# Side-chain replacements in a nanobody against a Flavobacteriaceae helix-turn-helix protein

Target, a helix-turn-helix domain-containing protein from Flavobacteriaceae (possibly one domain of it): MSESFSLELKNKLEHLMSSEKLYLRHELRLDDIAELLDISRHHASQVINENFNLNFYDFVNAYRIEEAKAKLCSGFENSSESISDIAYQCGFNNRVSFYKAFKKITHTTPTEFMIRAA

Starting nanobody (VHH): QVQLVESGGGLVQAGGSLRLSCAASESISSLQSMGWFRQAPGPEREFVATINLKRGRTYYRNSVKGRFTISRDNAKNTVYLQMNNMKPEDTAVYYCAAEPPSSWDDPNANDYWGQGTQVTVSS

The predicted pose of the binder on its target:
């Protein structure tokens, strides 16, 4: 795949992710990305790896964690919601996956993040 | 330690309904949340529906919204999953899970899990 074509697909993918919020879909698969870009599953993986240096799982989780950070910053109250509530709203299938992704990407815990944002 | 016992699984025709029950060995009002997860043939156990037991808010996997309803009965320490308009893709082992209190920043905190109940949707 040429570098210029790969960059074109990167830009289209970013636009689709932001405009349709695909990352909030719990069942989002690499095949779905491939279909939307009209390329093979292999090429979709290649576009993500080459342009973001991430596999599909980590690529999607990066968007999900940005959504989670926005929710935590917007006046979220700990007494009214659990970490699980945020995880599920952001497309994660379980609390453990959310916590691992959050810490991997932000290098902090959700509670530490909320305290610093307040 | 909380024990969770699922019941109500079985075989159902596409378009049909089933109701799953999850009875807890202790008061569910002391838990943060309870919910349902499922494992289809494939690699991952996936979120289906949860209820925040402090506020009563419910959350659903996108593919089941409008078809499945989670509810609770605090007096019976039981959480239910009403599954309507079932599809073959809903075929899975369904597990009940409960989130203990004070699990906010503990990535190794174990949820409580039931043994699972098979749900099979035939076309």
């Amino acid at each position: 795949m040429s570098e210029s074509f790969s960059l074109e697909l990167k830009n289209k993918l970013e636009h689709l992710m932001s405009s349709e919020k695909l990352y909030l879909r719990h069942e989002l698969r690499l095949d779905d990305i491939a279909e939307l870009l009209d390329i093979s599953r292999h090429h979709a993986s290649q576009v993500i790896n080459e342009n973001f240096n991430l596999n599909f799982y980590d690529f999607v989780n990066a968007y999900r964690i940005e959504e989670a950070k926005a929710k935590l910053c917007s006046g979220f109250e700990n007494s009214s919601e659990s970490i699980s509530d945020i995880a599920y709203q952001c497309g994660f299938n379980n609390r453990v996956s959310f916590y691992k992704a959050f810490k991997k990407i932000t290098h902090t815990t959700p509670t530490e993040f909320m305290i610093r944002a307040a | 330690q909380v024990q969770l016992v699922e019941s109500g699984g079985g075989l159902v025709q596409a378009g049909g309904s089933l109701r799953l029950s999850c009875a807890a060995s202790e008061s569910i009002s002391s838990l943060q949340s309870m919910g349902w997860f499922r494992q289809a043939p494939g690699p991952e156990r996936e979120f289906v529906a949860t209820i925040n037991l402090k506020r009563g808010r419910t959350y659903y996997r996108n593919s089941v919204k409008g078809r499945f309803t989670i509810s609770r009965d605090n007096a019976k320490n039981t959480v239910y999953l009403q599954m309507n308009n079932m599809k073959p893709e809903d075929t899975a082992v369904y597990y009940c899970a409960a989130e203990p209190p004070s699990s906010w920043d503990d990535p190794n905190a174990n949820d409580y899990w039931g043994q699972g109940t098979q749900v099979t949707v035939s076309s």

The site on the target includes helical residues I83, S84, D85, Y88, Q89, R95, Y99 and T111, and loop residues R25 to E27, S80 to S82 and N93. The nanobody meets it with all three CDRs and with framework residues F37, F47 and R61. Numbering is sequential along each chain and follows no antibody scheme.

All structures and binding changes described here are computed, and none is measured in the laboratory. Each trial modifies the best design so far, called the template, and is compared with it. Replacements are always in the binder.

Trial 1. The replacement is W to S at position 104 in CDR3, where the tryptophan lies against target F76, S82, I83 and M114. The variant is expected to surpass the template in binding, and it becomes the new template. Serine only grazes target Y99, while binder N62 gains a backbone hydrogen bond to target H26. The large ring may have fitted poorly despite its contacts.

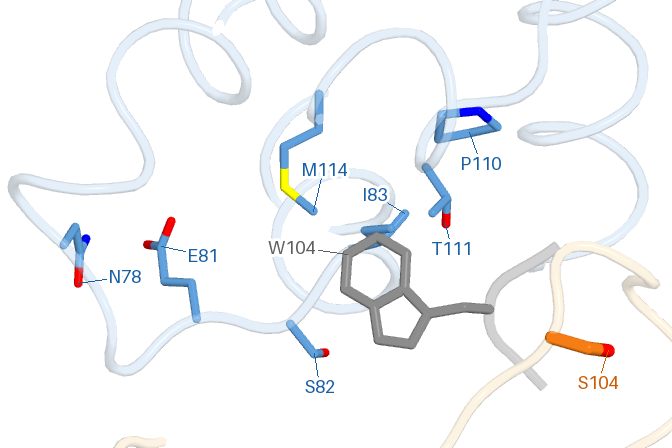
W to S at position 104 near target S82, I83 and M114, with the old side chain gray, the new one orange and target residues blue. Dashes in these pictures mark polar contacts in a single prediction; the text goes by what most predictions agree on, which may be fewer bonds.

Trial 2. S to Q at position 104 lengthens the side chain that grazes target Y99. The replacement appears neutral for predicted binding, and serine stays. Glutamine reaches target S82 and I83 and makes a backbone hydrogen bond to Y99, while the bond from binder N62 disappears. Touching S82 and I83 therefore seems tolerable, which points to bulk or rigidity as tryptophan's drawback.

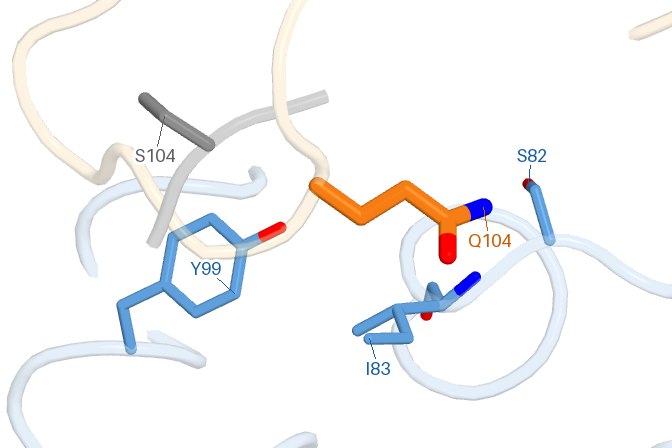
S to Q at position 104, with target S82, I83 and Y99.

Trial 3. E to D at position 99 shortens a CDR3 side chain that hydrogen-bonds to target S84. The variant ranks below the template for predicted binding. Aspartate keeps that bond and adds a salt bridge to target R95, and binder Y59 gains a hydrogen bond to target Q89. The N62 bond is lost, but that also happens in the neutral trial 2, so the contacts do not explain the decline.

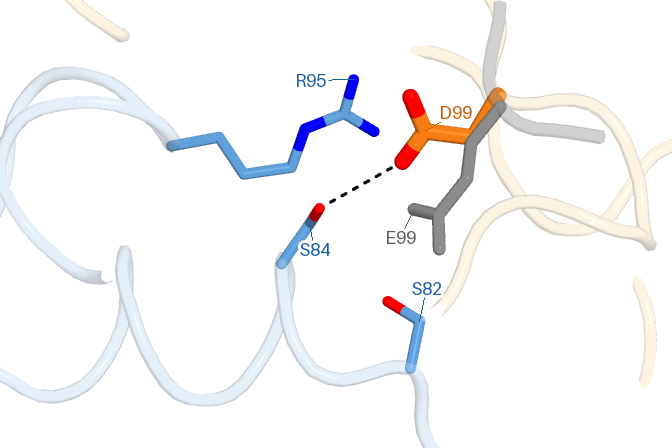
E to D at position 99, with target S82, S84 and R95.

Trial 4. This trial combines N to H at position 52, S to V at 103 and N to A at 108. In CDR2, N52 hydrogen-bonds to target D85 and the S80 backbone. In CDR3, S103 brushes target R95 and N108 has no stable partner. The variant is expected to fall short of the template. Histidine keeps the S80 bond and rests against S80 and E81 but loses D85, while V103 and A108 make no lasting contact. The missing D85 bond is a plausible cause, though this trial cannot isolate it.

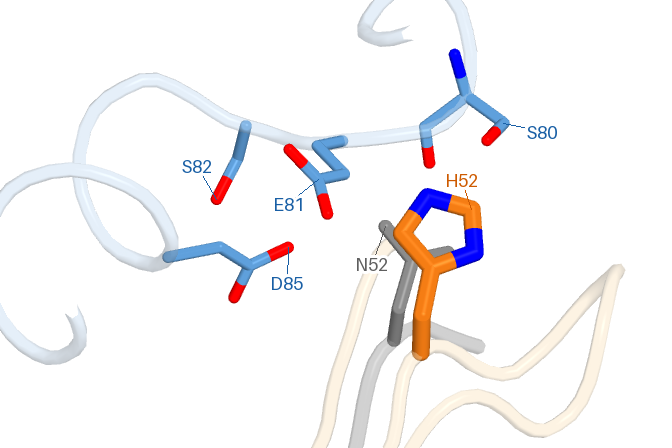
N to H at position 52, with target S80, E81, S82 and D85.

Trial 5. The replacements are R to E at position 55, Y to R at 59 and N to Y at 108. In CDR2, R55 touches target S80 and Y59 lies across target D85 and Q89, while N108 has no partner. Together they appear to hurt predicted binding severely. The variant cannot be placed reliably on the target, so no new contacts can be assigned.

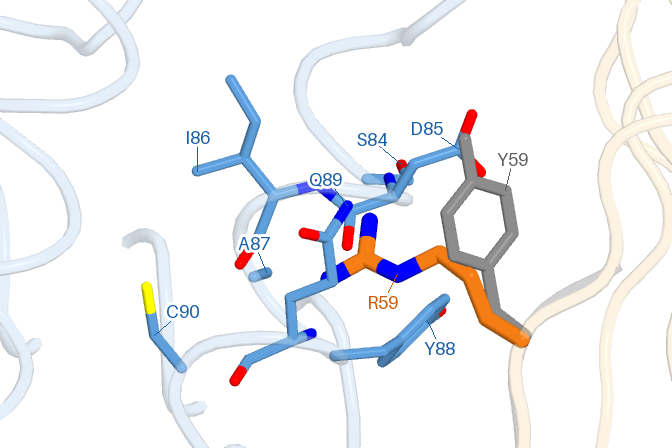
Y to R at position 59, laid onto the template's pose, with target D85, Y88 and Q89.

Trial 6. Y to R at position 59 is now made alone, removing the ring that covers target D85 and Q89. The variant ranks far below the template for predicted binding, again with no dependable binding arrangement. This replacement could by itself account for trial 5. Although target E81 and D85 offer negative charge nearby, a flexible, charged side chain probably substitutes poorly for a nonpolar packing surface.

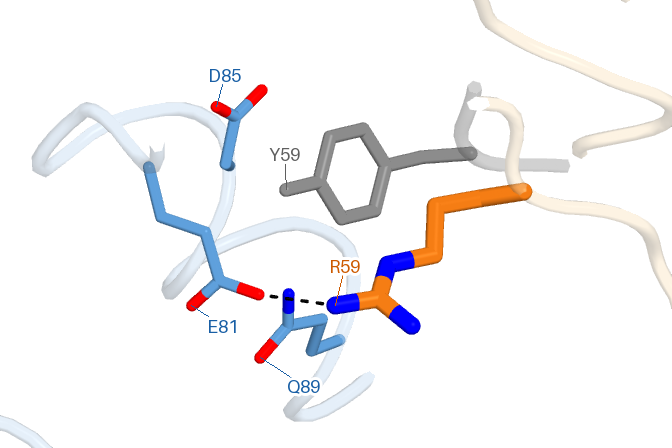
Y to R at position 59, with target E81, D85 and Q89.

Trial 7. Y to I at position 59 exchanges the same ring over target D85 and Q89 for a branched aliphatic group. The variant is expected to bind better and becomes the template. Isoleucine retains both contacts and adds target Y88. A compact hydrophobic side chain apparently fits this helix face better than tyrosine or arginine does.

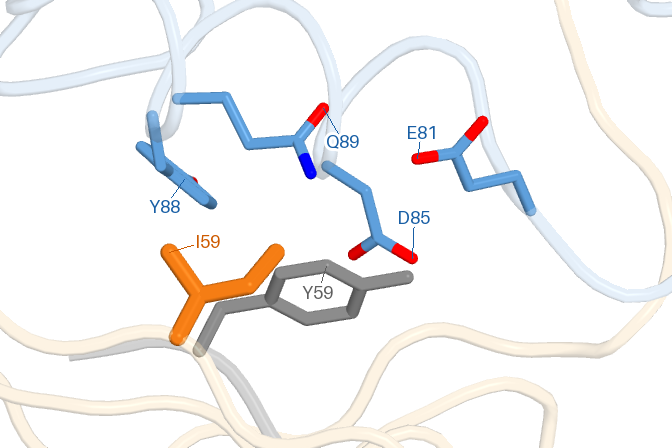
Y to I at position 59, with target E81, D85, Y88 and Q89.

Trial 8. P to W at position 107 alters a CDR3 residue seated against target V96 and Y99. The replacement appears to weaken predicted binding. Tryptophan keeps only Y99, and binder D105 loses its contacts with target Y99 and T109, including a hydrogen bond to T109. The larger residue probably unsettles the neighboring part of the loop.

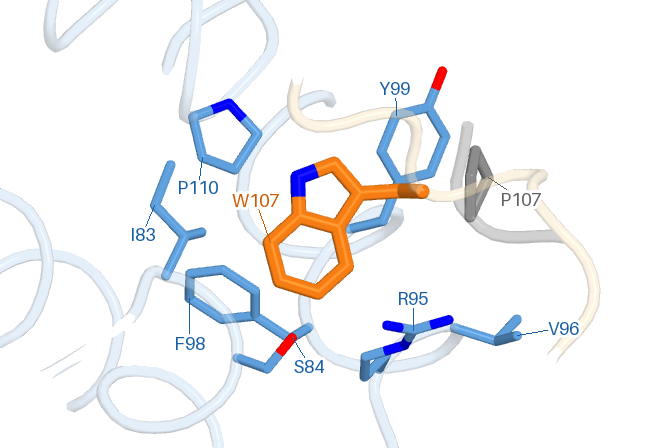
P to W at position 107, with target R95, V96 and Y99.

Trial 9. This trial combines N to S at position 52, R to Q at 57 and S to D at 104. N52 bonds to target S80 and D85, R57 in CDR2 forms a salt bridge with target E81, and S104 in this template has a backbone hydrogen bond to target Y99. The variant ranks lower for predicted binding. S52 loses both hydrogen bonds, Q57 still hydrogen-bonds to E81, and D104 keeps the backbone bond. Binder D105 also loses contact with target Y99. The loss at position 52 is a likely contributor, but the effects are not separated.

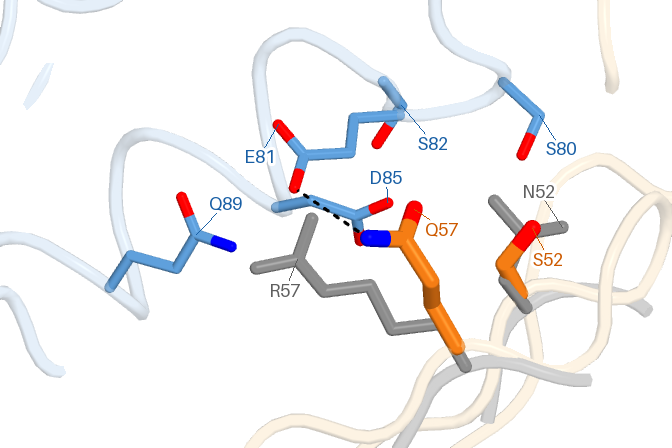
N to S at position 52 and R to Q at 57, with target S80, E81 and D85.

Trial 10. R to A at position 57 removes the side chain that pairs with target E81. The variant is expected to roughly equal the template, which keeps its arginine. Alanine makes no lasting contact, so the salt bridge seems to contribute little, perhaps because water competes for both charges.

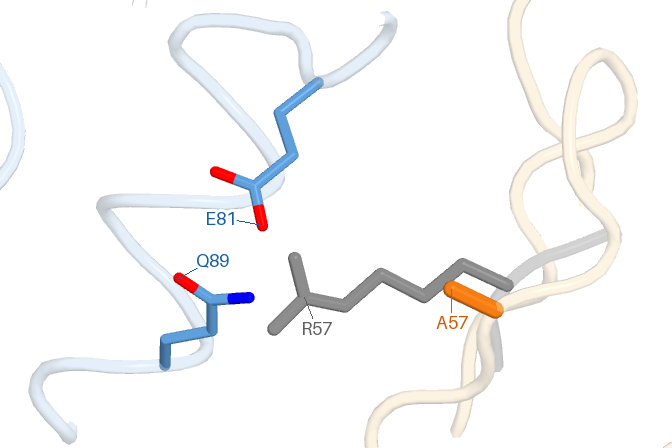
R to A at position 57, with target E81 and Q89.

Trial 11. N to H at position 52 is made alone, changing the amide that links target D85 and the S80 backbone. Predicted binding drops sharply. As in trial 4, histidine keeps the S80 bond and touches S80 and E81 but loses D85. Serine also loses that bond, which suggests that asparagine has the length and geometry to reach both partners.

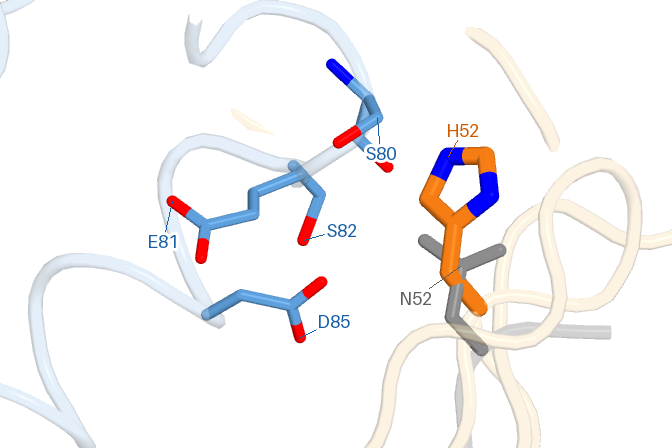
N to H at position 52, with target S80, E81, S82 and D85.

Trial 12. P to G at position 107 removes the ring that meets target V96 and Y99. The variant ranks below the template for predicted binding. Glycine retains only a faint contact with Y99, and binder D105 no longer rests against target T109. Lost nonpolar surface and a more flexible backbone may both contribute.

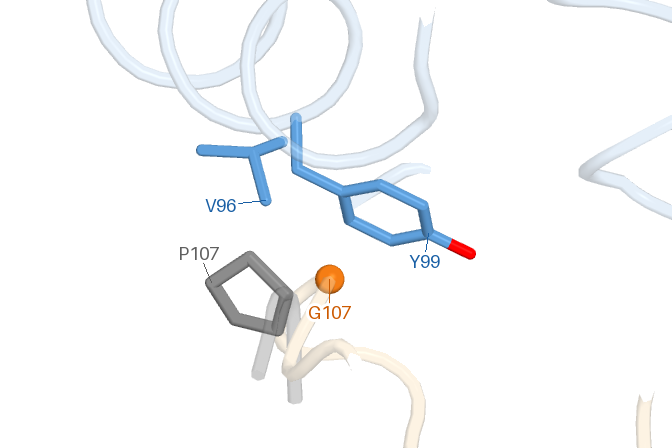
P to G at position 107, with target V96 and Y99.

Trial 13. The replacements are R to H at position 55, I to Y at 59 and D to N at 105. R55 touches target S80, and I59 covers target D85, Y88 and Q89. D105, in CDR3, contacts target Y99, T109 and T111 and hydrogen-bonds to both threonines. The variant is expected to fall far short of the template. H55 keeps S80, while Y59 gives up Y88 and bonds to E81. N105 bonds to Y99 and T111 but loses T109 and the bond to the T111 backbone. Reversing trial 7 probably explains part of the decline, and the weaker hold on the threonines may add to it.

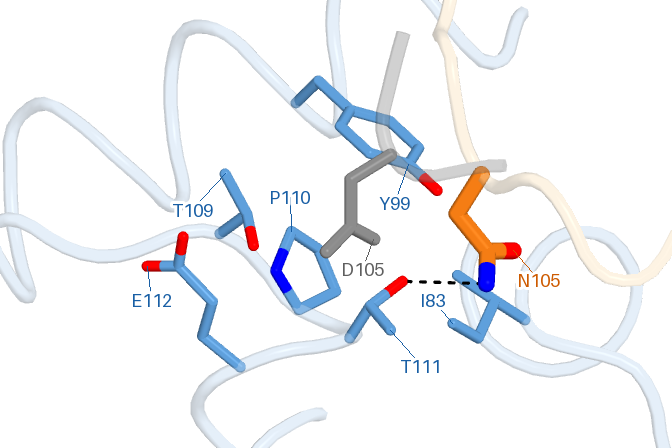
D to N at position 105, with target Y99, T109 and T111.

Trial 14. This trial combines N to T at position 52, E to N at 99 and P to Y at 107. The original residues respectively bond to target S80 and D85, bond to target S84, and lie against target V96 and Y99. The combination appears very damaging to predicted binding, and no trustworthy complex emerges. Other single replacements at all three positions are unfavorable, so any or all could be responsible.

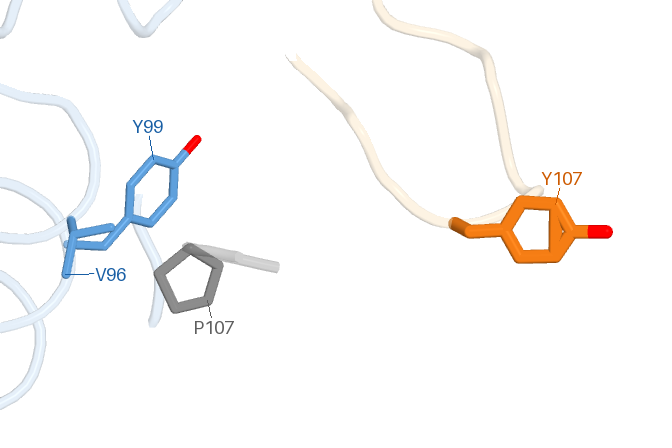
P to Y at position 107, laid onto the template's pose, with target V96 and Y99.

Trial 15. P to L at position 107 offers target V96 and Y99 a different aliphatic partner. The variant ranks lower for predicted binding. Leucine keeps both contacts, so these alone do not explain the result. Since tryptophan, glycine and leucine all fare worse, proline's restraint of the CDR3 backbone probably matters.

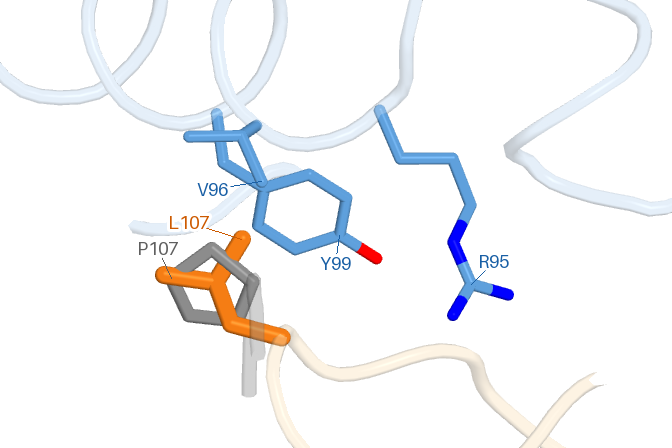
P to L at position 107, with target R95, V96 and Y99.

Trial 16. The replacements are T to R at position 50, R to S at 55 and S to G at 102. In CDR2, T50 rests on target Y88 and R55 on target S80, while S102 in CDR3 has no stable partner. The variant is expected to surpass the template, and all three replacements are carried forward. R50 keeps Y88 and adds a salt bridge to target D85, S55 only skims S80, and G102 makes no lasting contact.

The surrounding contacts also shift. Binder S33 gains a hydrogen bond to target D85, and binder S63 a backbone bond to target E27. Binder E46 leaves target N93, and N62 loses its bond to target H26. Binder E99 loses target S84 and sits near the like charge of D85. The new salt bridge is a plausible source of the gain, but no variant isolates it.

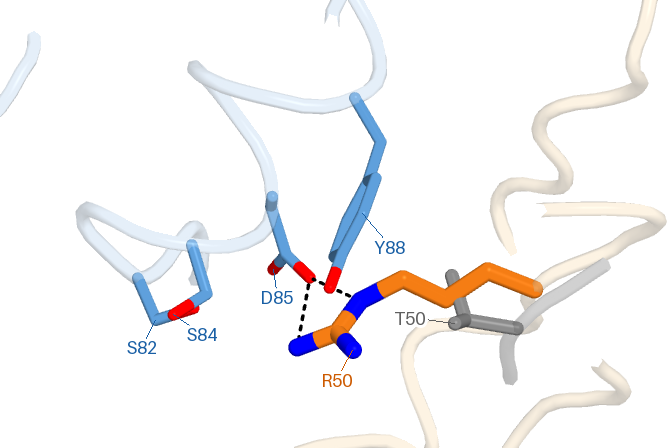
T to R at position 50, with target S82, S84, D85 and Y88.

Trial 17. K to R at position 54 changes a CDR2 residue in marginal contact with target S80. The replacement appears neutral for predicted binding, and lysine stays. Arginine sits more fully against S80, and binder D105 gains contact with target T111, but these additions seem to count for little.

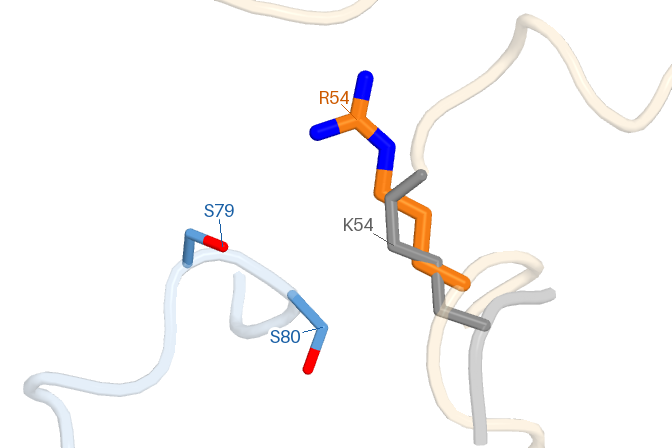
K to R at position 54, with target S79 and S80.

The best design overall comes from trial 16. It carries T to R at position 50, R to S at 55, Y to I at 59, S to G at 102 and W to S at 104. Its interface is modelled with confidence, and its predicted binding is far better than that of the starting nanobody.

Final design: QVQLVESGGGLVQAGGSLRLSCAASESISSLQSMGWFRQAPGPEREFVARINLKSGRTIYRNSVKGRFTISRDNAKNTVYLQMNNMKPEDTAVYYCAAEPPGSSDDPNANDYWGQGTQVTVSS

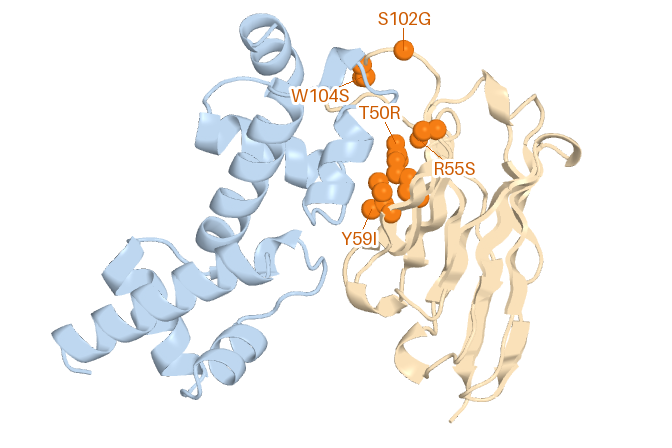
The final complex, with the target pale blue, the binder pale orange and side chains that differ from the start as orange spheres.

The predictions favor a binder centered on target D85 and Y88. D85 takes hydrogen bonds from binder Q32, S33 and N52 and a salt bridge from R50, while Y88 is covered by binder F37, F47, R50 and I59. Around this center, binder P107 meets target Y99, binder D111 pairs with target R95, and framework residues 61 to 63 engage target R25 to E27 and N93.

The clearest predicted preferences are for asparagine at binder position 52, a compact hydrophobic residue at 59, proline at 107, glutamate over aspartate at 99, and serine or glutamine over tryptophan at 104. Arginine at 50 is supported only together with S55 and G102, and the salt bridge from position 57 appears dispensable. The predictions argue against arginine at 59, histidine at 52, replacing the proline at 107, and assuming that an added contact or salt bridge will improve binding.